# A nanobody against a clostridial stress responsive protein

The binder covers a mostly helical surface of its target, a stress responsive protein from Clostridia. Alanines, prolines and larger hydrophobic side chains make up much of this patch, with lysines and glutamates adding charge.

Target sequence: MIRHIVMWSFPEQAEGADKKANMSKIREALLALRPIIPEILEMEIGEDIGIGRDTWDMVLITCFADAQALNVYQNHPAHKAVSAFVAKVRQNRACVDFTIPPRLGPSIR

Starting nanobody: DVQLVESGGGLVQPGGSLRLSCAASESISSSWMLAWYRQGPGEQRELVAVILGKGIALYADSVKGRFTISRDNAKNMVYLLMSNLRPEDTAVYYCNRDDDPPWGQGTQVTVSS

Co-folded model of the target and the binder:
């Protein structure tokens, strides 16, 4: 399985809206992808709690069966539409894709 | 099979407005990506506007602030309200689900003085 993690930072204003409004719109748009793109096995969206000095603003944590499923997600028209909006309102982006073992039920340790 | 039928195109002067309609043959689902595309003469079809989930609208830069996509699930309708139209908006407009064939006949919009 593949874990796909994306982090962003945002300026205080972009695309005629403040940071909070843009982040809320991105959260709603990303959540809307779940019923549209069945390759998304897991999706978690987090916002920074504001305690650290060098933290970014938002994280997307997703899971895909394999590299082909991740590729289908990344090239899906709905994902491209959301990604184009994110690109207009974000300041920075970082992404890590890594392999995890298949889900086996409750954790052992 | 879901059928999507476009209507409401026509001839309009620059700065004018039109509302395009798209009738779905069955109930609209939140699992659908509903979108308007357009294709000018000799050009590739391009995405104009998308409506996702509970009504999140996303737009191409060329139409942002001038066009509004919406839907009425009770009527199985998708709309594109176009305002402040320009000659470069001249195209055949298509309504589509999930960027997936078959495509409808589209509706012609012509912006000319």
């Amino acid at each position: 399985m593949i874990r796909h993690i994306v982090m962003w930072s945002f300026p205080e204003q972009a695309e005629g809206a403040d940071k909070k409004a843009n982040m809320s719109k991105i959260r709603e748009a990303l959540l809307a992808l779940r019923p549209i793109i069945p390759e998304i096995l897991e999706m978690e969206i987090g916002e920074d709690i504001g305690i650290g000095r060098d933290t970014w603003d938002m994280v997307l944590i997703t899971c895909f069966a394999d590299a082909q499923a991740l590729n289908v997600y990344q090239n899906h028209p709905a994902h491209k539409a959301v990604s184009a909006f994110v690109a207009k309102v974000r300041q920075n982006r970082a992404c890590v894709d890594f392999t995890i073992p298949p889900r086996l039920g409750p954790s052992i340790r | 099979d879901v059928q999507l039928v476009e209507s409401g195109g026509g001839l309009v002067q620059p700065g004018g407005s039109l509302r395009l309609s798209c009738a779905a043959s069955e109930s609209i689902s939140s699992s659908w990506m509903l979108a308007w595309y357009r294709q000018g003469p000799g050009e590739q079809r391009e995405l104009v506007a998308v409506i996702l989930g509970k009504g999140i609208a996303l737009y191409a830069d060329s139409v942002k602030g001038r066009f509004t996509i919406s839907r009425d699930n009770a009527k199985n309708m998708v709309y594109l309200l176009m305002s402040n139209l320009r000659p470069e908006d001249t195209a055949v407009y298509y309504c589509n689900r999930d960027d997936d064939p078959p495509w409808g006949q589209g509706t012609q919009v012509t912006v000319s003085s």

Numbering runs sequentially along each chain and follows no antibody scheme. All structures and binding effects here are model predictions, and experiments might show otherwise.

In the starting nanobody, CDR1 sets S31 against target P35, and M33 against target P77 and A78. In CDR2, I56 lies across target K25, E28 and A29, A57 makes a backbone hydrogen bond to target K25, and L58 covers target A81, V82 and F85. CDR3 brings D99 to target P77. Framework residues D61 and K64 form salt bridges with target K88 and E15, respectively.

Each mutant is built from the best design so far, the incumbent, and compared with it. All changes are in the binder.

## S31V

The predicted status of S31V is greatly diminished affinity versus the incumbent. Binder S31 rests against target P35, but with valine there the nanobody has no reliable pose. A nonpolar side chain looks a natural partner for proline, yet valine branches close to the backbone and may crowd this part of CDR1. Serine stays.

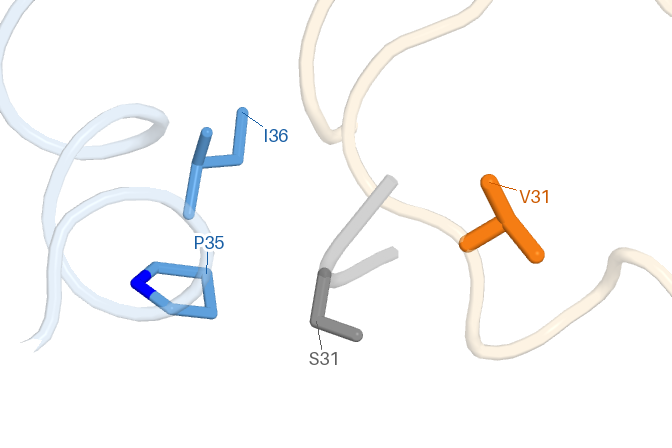
S31V near target P35 and I36, overlaid on the earlier pose, with the old side chain gray, the new one orange and target residues blue. Throughout, dashed lines are the polar contacts of just the one model drawn; the text counts only contacts that most of the models share.

## S31I

Once S31I is in the sequence, affinity is expected to be lower. Again the mutant cannot be placed with confidence, so the fate of the contact with target P35 is unknown. Isoleucine is larger than valine but costs less, so size alone is a poor explanation. Their shared branching, or the missing hydroxyl, may matter more.

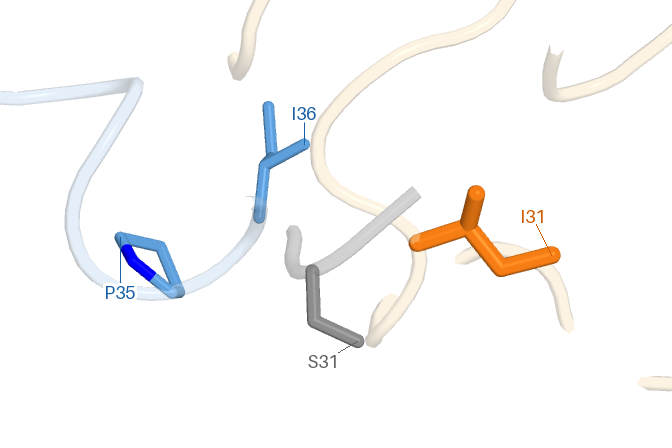
S31I overlaid on the earlier pose, beside target P35 and I36.

## L52H

With L52H, the binder's modelled hold on the target loosens sharply. Binder L52, in CDR2, only grazes target A32, I36, A78 and V82, and the mutant has no dependable placement. Those neighbors are all nonpolar, so a rigid, polar ring probably sheds water without finding a hydrogen-bond partner. Leucine is kept.

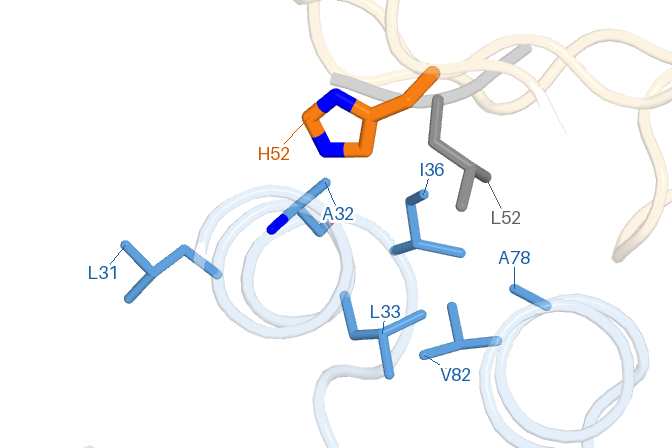
L52H overlaid on the earlier pose, among target residues including A32, I36, A78 and V82.

## S30A, S31T, L58P and D98F

Judged against the incumbent, S30A, S31T, L58P and D98F together confer much weaker predicted binding. Beforehand, binder S30 brushes target P35 and I36, binder S31 meets target P35, binder L58 covers target A81, V82 and F85, and binder D98 skims target I36 and P77. Afterward, no trustworthy pose emerges.

Proline is a plausible culprit, since it removes leucine's reach and constrains the backbone, but this mutant cannot separate the changes. None is carried forward.

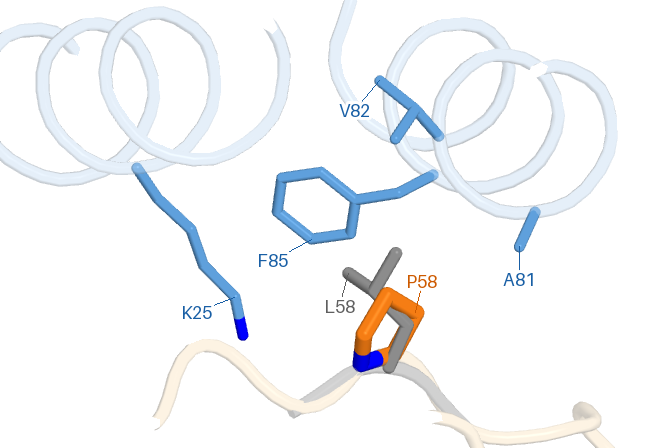
L58P overlaid on the earlier pose, with target K25, A81, V82 and F85.

## G55S

For G55S, the predicted status is improved affinity over the incumbent. Neither glycine nor serine at this CDR2 position touches the target consistently, so contacts do not explain the gain. Serine allows fewer backbone conformations and may help settle the loop. The G55S mutant becomes the incumbent.

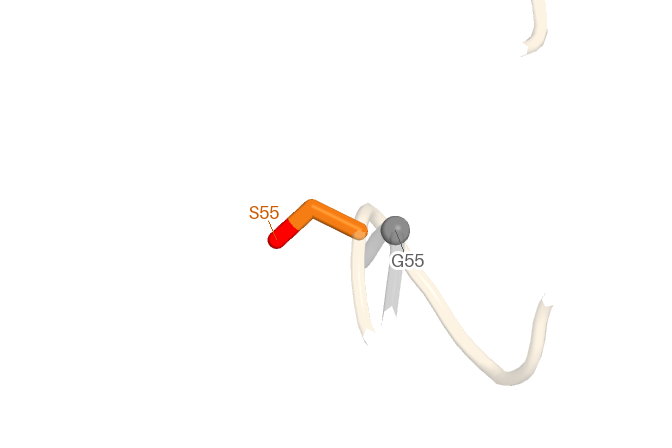
G55S, with no target residue near enough to draw.

## G53N

Once G53N is in place, computed affinity is far lower. Asparagine at this CDR2 position touches target A32 as lightly as glycine does, while neighboring binder L52 gains packing against target A29, A32 and I36. The contacts therefore fail to explain the loss. Perhaps the loop needs a backbone shape that glycine adopts most easily. G53 remains.

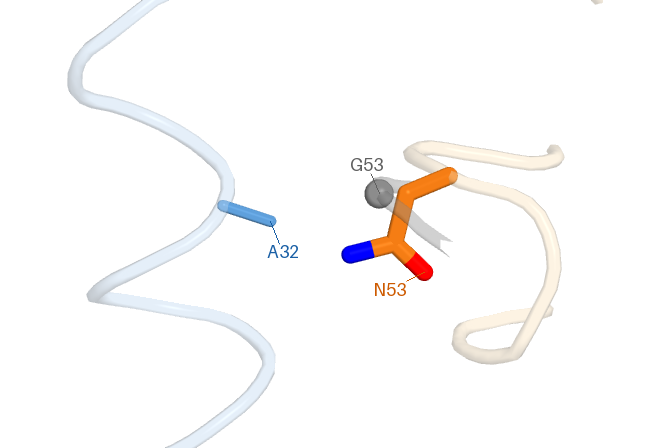
G53N beside target A32.

## S30K

With S30K, the binder's grip is predicted to loosen greatly. Binder S30, in CDR1, sits at the fringe of target P35 and I36, and the lysine mutant finds no convincing pose. A long, charged side chain may be hard to accommodate beside these nonpolar residues. The change is dropped.

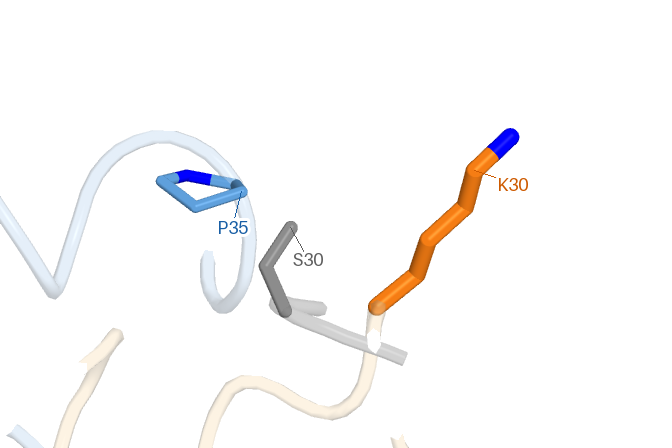
S30K overlaid on the earlier pose, near target P35.

## D98E

Against the incumbent, D98E confers greatly diminished binding in the model. Binder D98, in CDR3, makes only glancing contact with target P77, and the mutant's placement is uncertain. Glutamate keeps the charge and adds a methylene group, which suggests that length or geometry matters here. Aspartate stays.

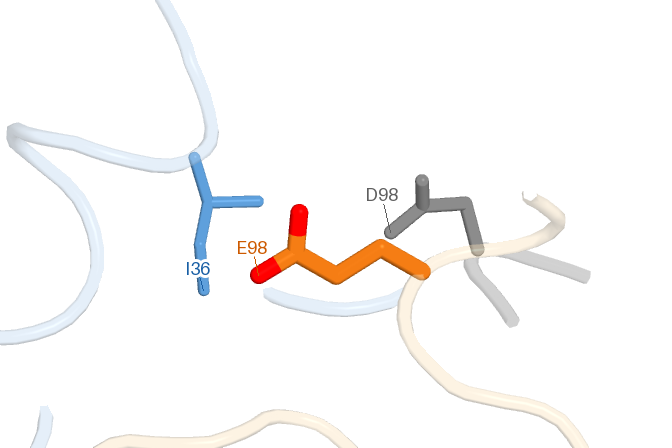
D98E near target I36.

## I56V

The computed status of I56V is improved affinity over the incumbent. Both side chains lie against target E28 and A29, so the contacts offer no clear reason. Valine preserves the branched, nonpolar character with one carbon fewer, and may let CDR2 sit more comfortably on the helix. The incumbent now carries G55S and I56V.

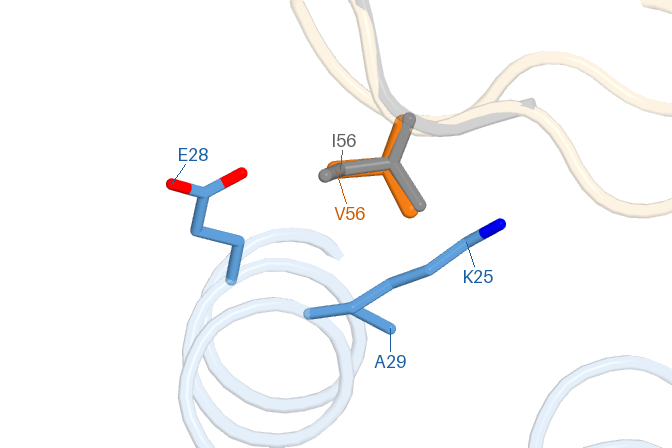
I56V with target K25, E28 and A29.

## L52Q

Once L52Q is introduced, affinity is expected to be much lower. Binder L52 lightly touches target A29, A32, I36, A78 and V82, whereas glutamine leaves the complex without a reliable arrangement. Flexible glutamine and rigid histidine both fare badly, which points to polarity as the likely problem in these nonpolar surroundings. Leucine stays again.

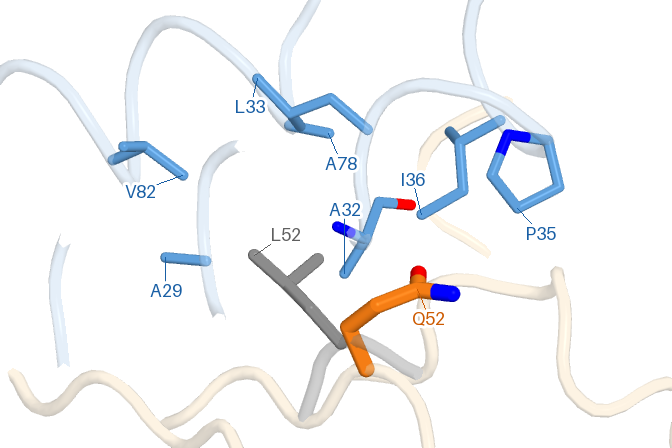
L52Q overlaid on the earlier pose, among target residues including A29, A32, I36, A78 and V82.

## W32S

With W32S, the predicted hold on the target loosens. Tryptophan and serine at this CDR1 position both just reach target I36, and binder L52 gains packing on target A78. These contacts do not account for the decline, though the large ring may support the loop in this sequence. The incumbent is unchanged.

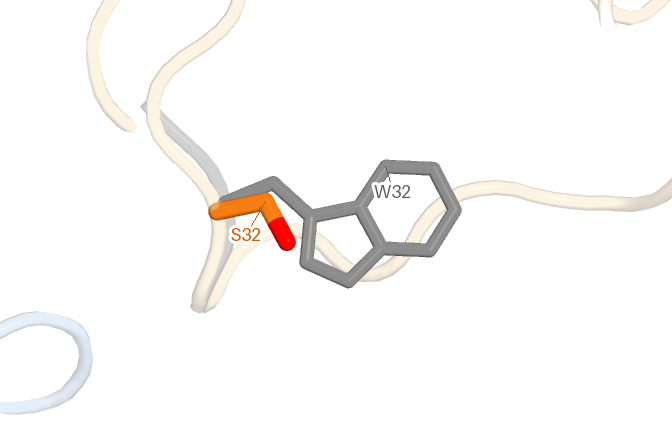
W32S, with no target residue close enough to show.

## A57E

Judged against the incumbent, A57E confers diminished predicted binding. The backbone hydrogen bond from this CDR2 position to target K25 survives, as it requires no particular binder side chain. Glutamate gains no salt bridge with that lysine, so the new charge may bring a cost without compensation. This mutant is set aside.

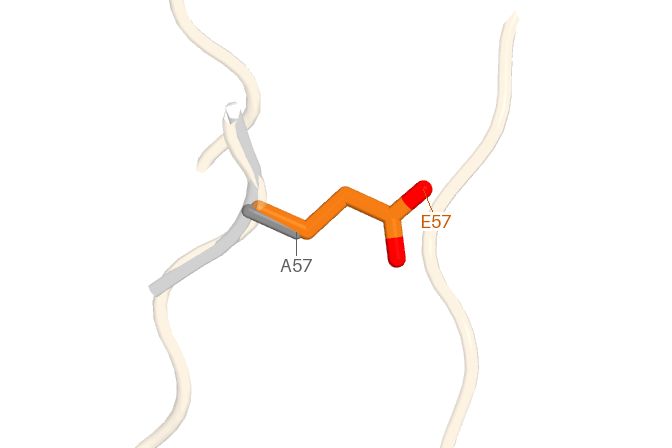
A57E, with no target residue within drawing distance.

## S30G, W32S, A57E and D100K

The predicted status of S30G, W32S, A57E and D100K together is improved affinity. Binder G30 gives up serine's light contact with target P35 and I36, while binder S32 brushes target A32, P35 and I36. Binder E57 only grazes target K25, without the backbone hydrogen bond. Position 100, in CDR3, has no steady target contact before or after.

The interface also shifts elsewhere. Binder M33 trades target P77 for I36, framework L47 meets target P77, and binder L52 settles against target A29. Binder S31 loses its packing on target P35, and binder Y59 its backbone hydrogen bond to target K88.

W32S and A57E are each unfavorable alone, so their effects may depend on context, or the other changes may outweigh them. No single change can take the credit. All four join the incumbent.

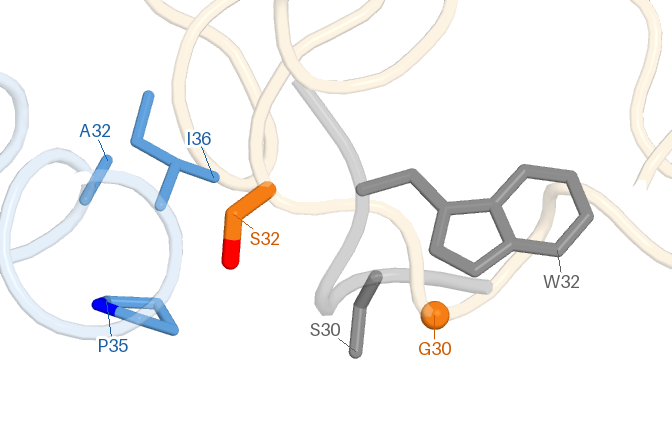
W32S and S30G near target A32, P35 and I36, with the old binder overlaid on the new pose.

## D98Y

Once D98Y is in the sequence, modelled affinity is far lower. Binder D98 now rests against target I36, as does the tyrosine, and binder S32 gains packing there too. In CDR2, however, L52 loses its packing on target A29, and K54 and S55 lose their backbone hydrogen bonds to target E28. The bulky ring may shift the nanobody at CDR2's expense. Aspartate is retained.

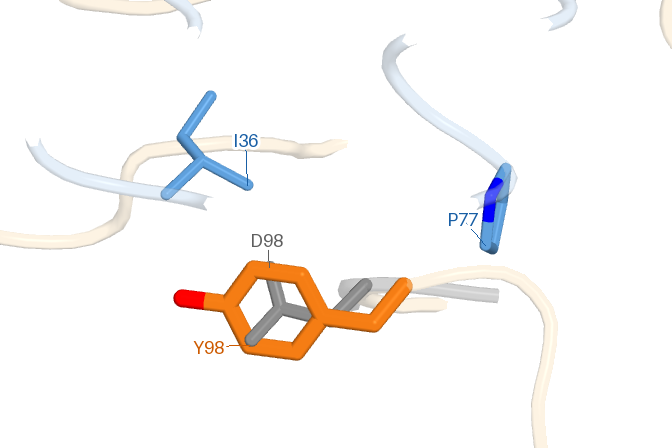
D98Y near target I36 and P77, with the old binder overlaid on the new pose.

## L58N

With L58N, the binder's computed hold loosens markedly. Leucine spans target A81, V82 and F85, but asparagine keeps only A81. Binder S55 also loses its hydrogen bonds to target E28, and binder V56 its packing there.

Binder S32 gains a hydrogen bond to the backbone of target A32 and packing against target A32 and I36, apparently too little to compensate. A polar amide is probably a poor cover for the hydrophobic patch, and L58 stays.

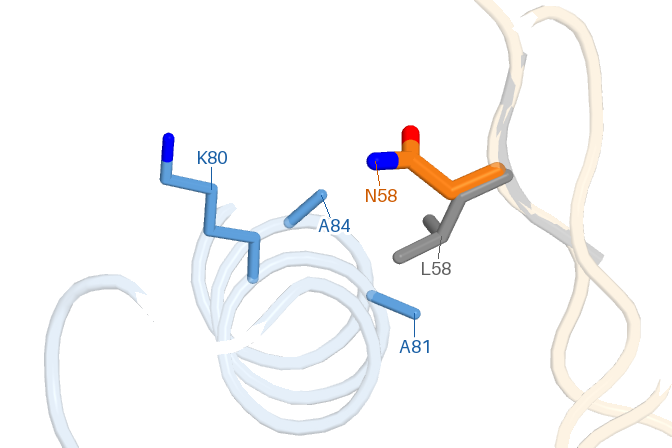
L58N near target K80, A81 and A84, with the old binder overlaid on the new pose.

## D99T

Compared with the incumbent, D99T confers much poorer predicted binding. Binder D99, in CDR3, lies against target H76 and P77, while threonine retains only P77. Aspartate's shape or negative charge may suit the histidine, although this change cannot distinguish the two. The incumbent stands.

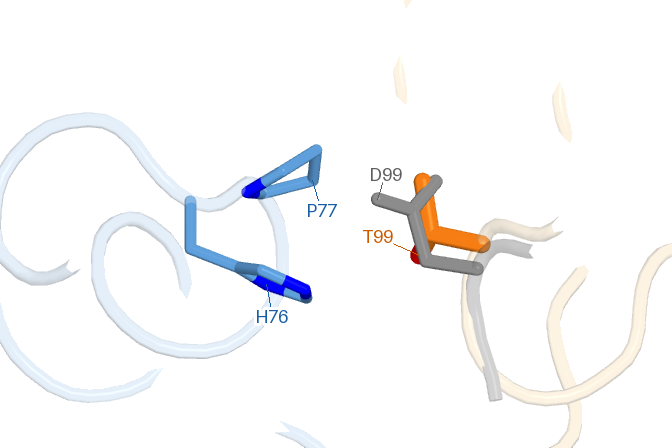
D99T beside target H76 and P77.

## The resulting design

The best design overall carries S30G, W32S, G55S, I56V, A57E and D100K. It is predicted to bind far better than the starting nanobody, with a confidently modelled interface.

Final sequence: DVQLVESGGGLVQPGGSLRLSCAASESISGSSMLAWYRQGPGEQRELVAVILGKSVELYADSVKGRFTISRDNAKNMVYLLMSNLRPEDTAVYYCNRDDKPPWGQGTQVTVSS

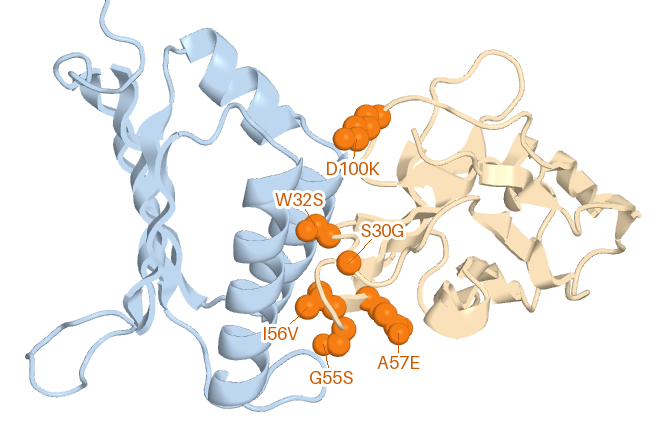
The whole final complex, with the target pale blue, the binder pale orange and side chains that differ from the start as orange spheres.

## What this target wants from a binder

The predictions favor moderately sized nonpolar side chains over the target's helices. In CDR2, that means L58 on target A81, V82 and F85, L52 on target A29, and V56 across target K25, E28 and A29. Binder M33 covers target I36 and A78, while framework Y37 and L47 meet target P77, though these positions are never varied.

Polar residues complete the modelled interface. Binder K54 and S55 hydrogen-bond to target E28. Binder D61 and K64 keep their salt bridges to target K88 and E15, although K64 also lies near the like charge of target K88. In CDR3, aspartate is favored over every replacement tried at position 98, against target I36, and at position 99, against target H76 and P77.

The predictions disfavor polar replacements for binder L52 or L58, asparagine in place of G53, lysine at position 30, branched hydrophobic residues at 31 and longer side chains at 98. They support W32S and A57E only in company with S30G and D100K.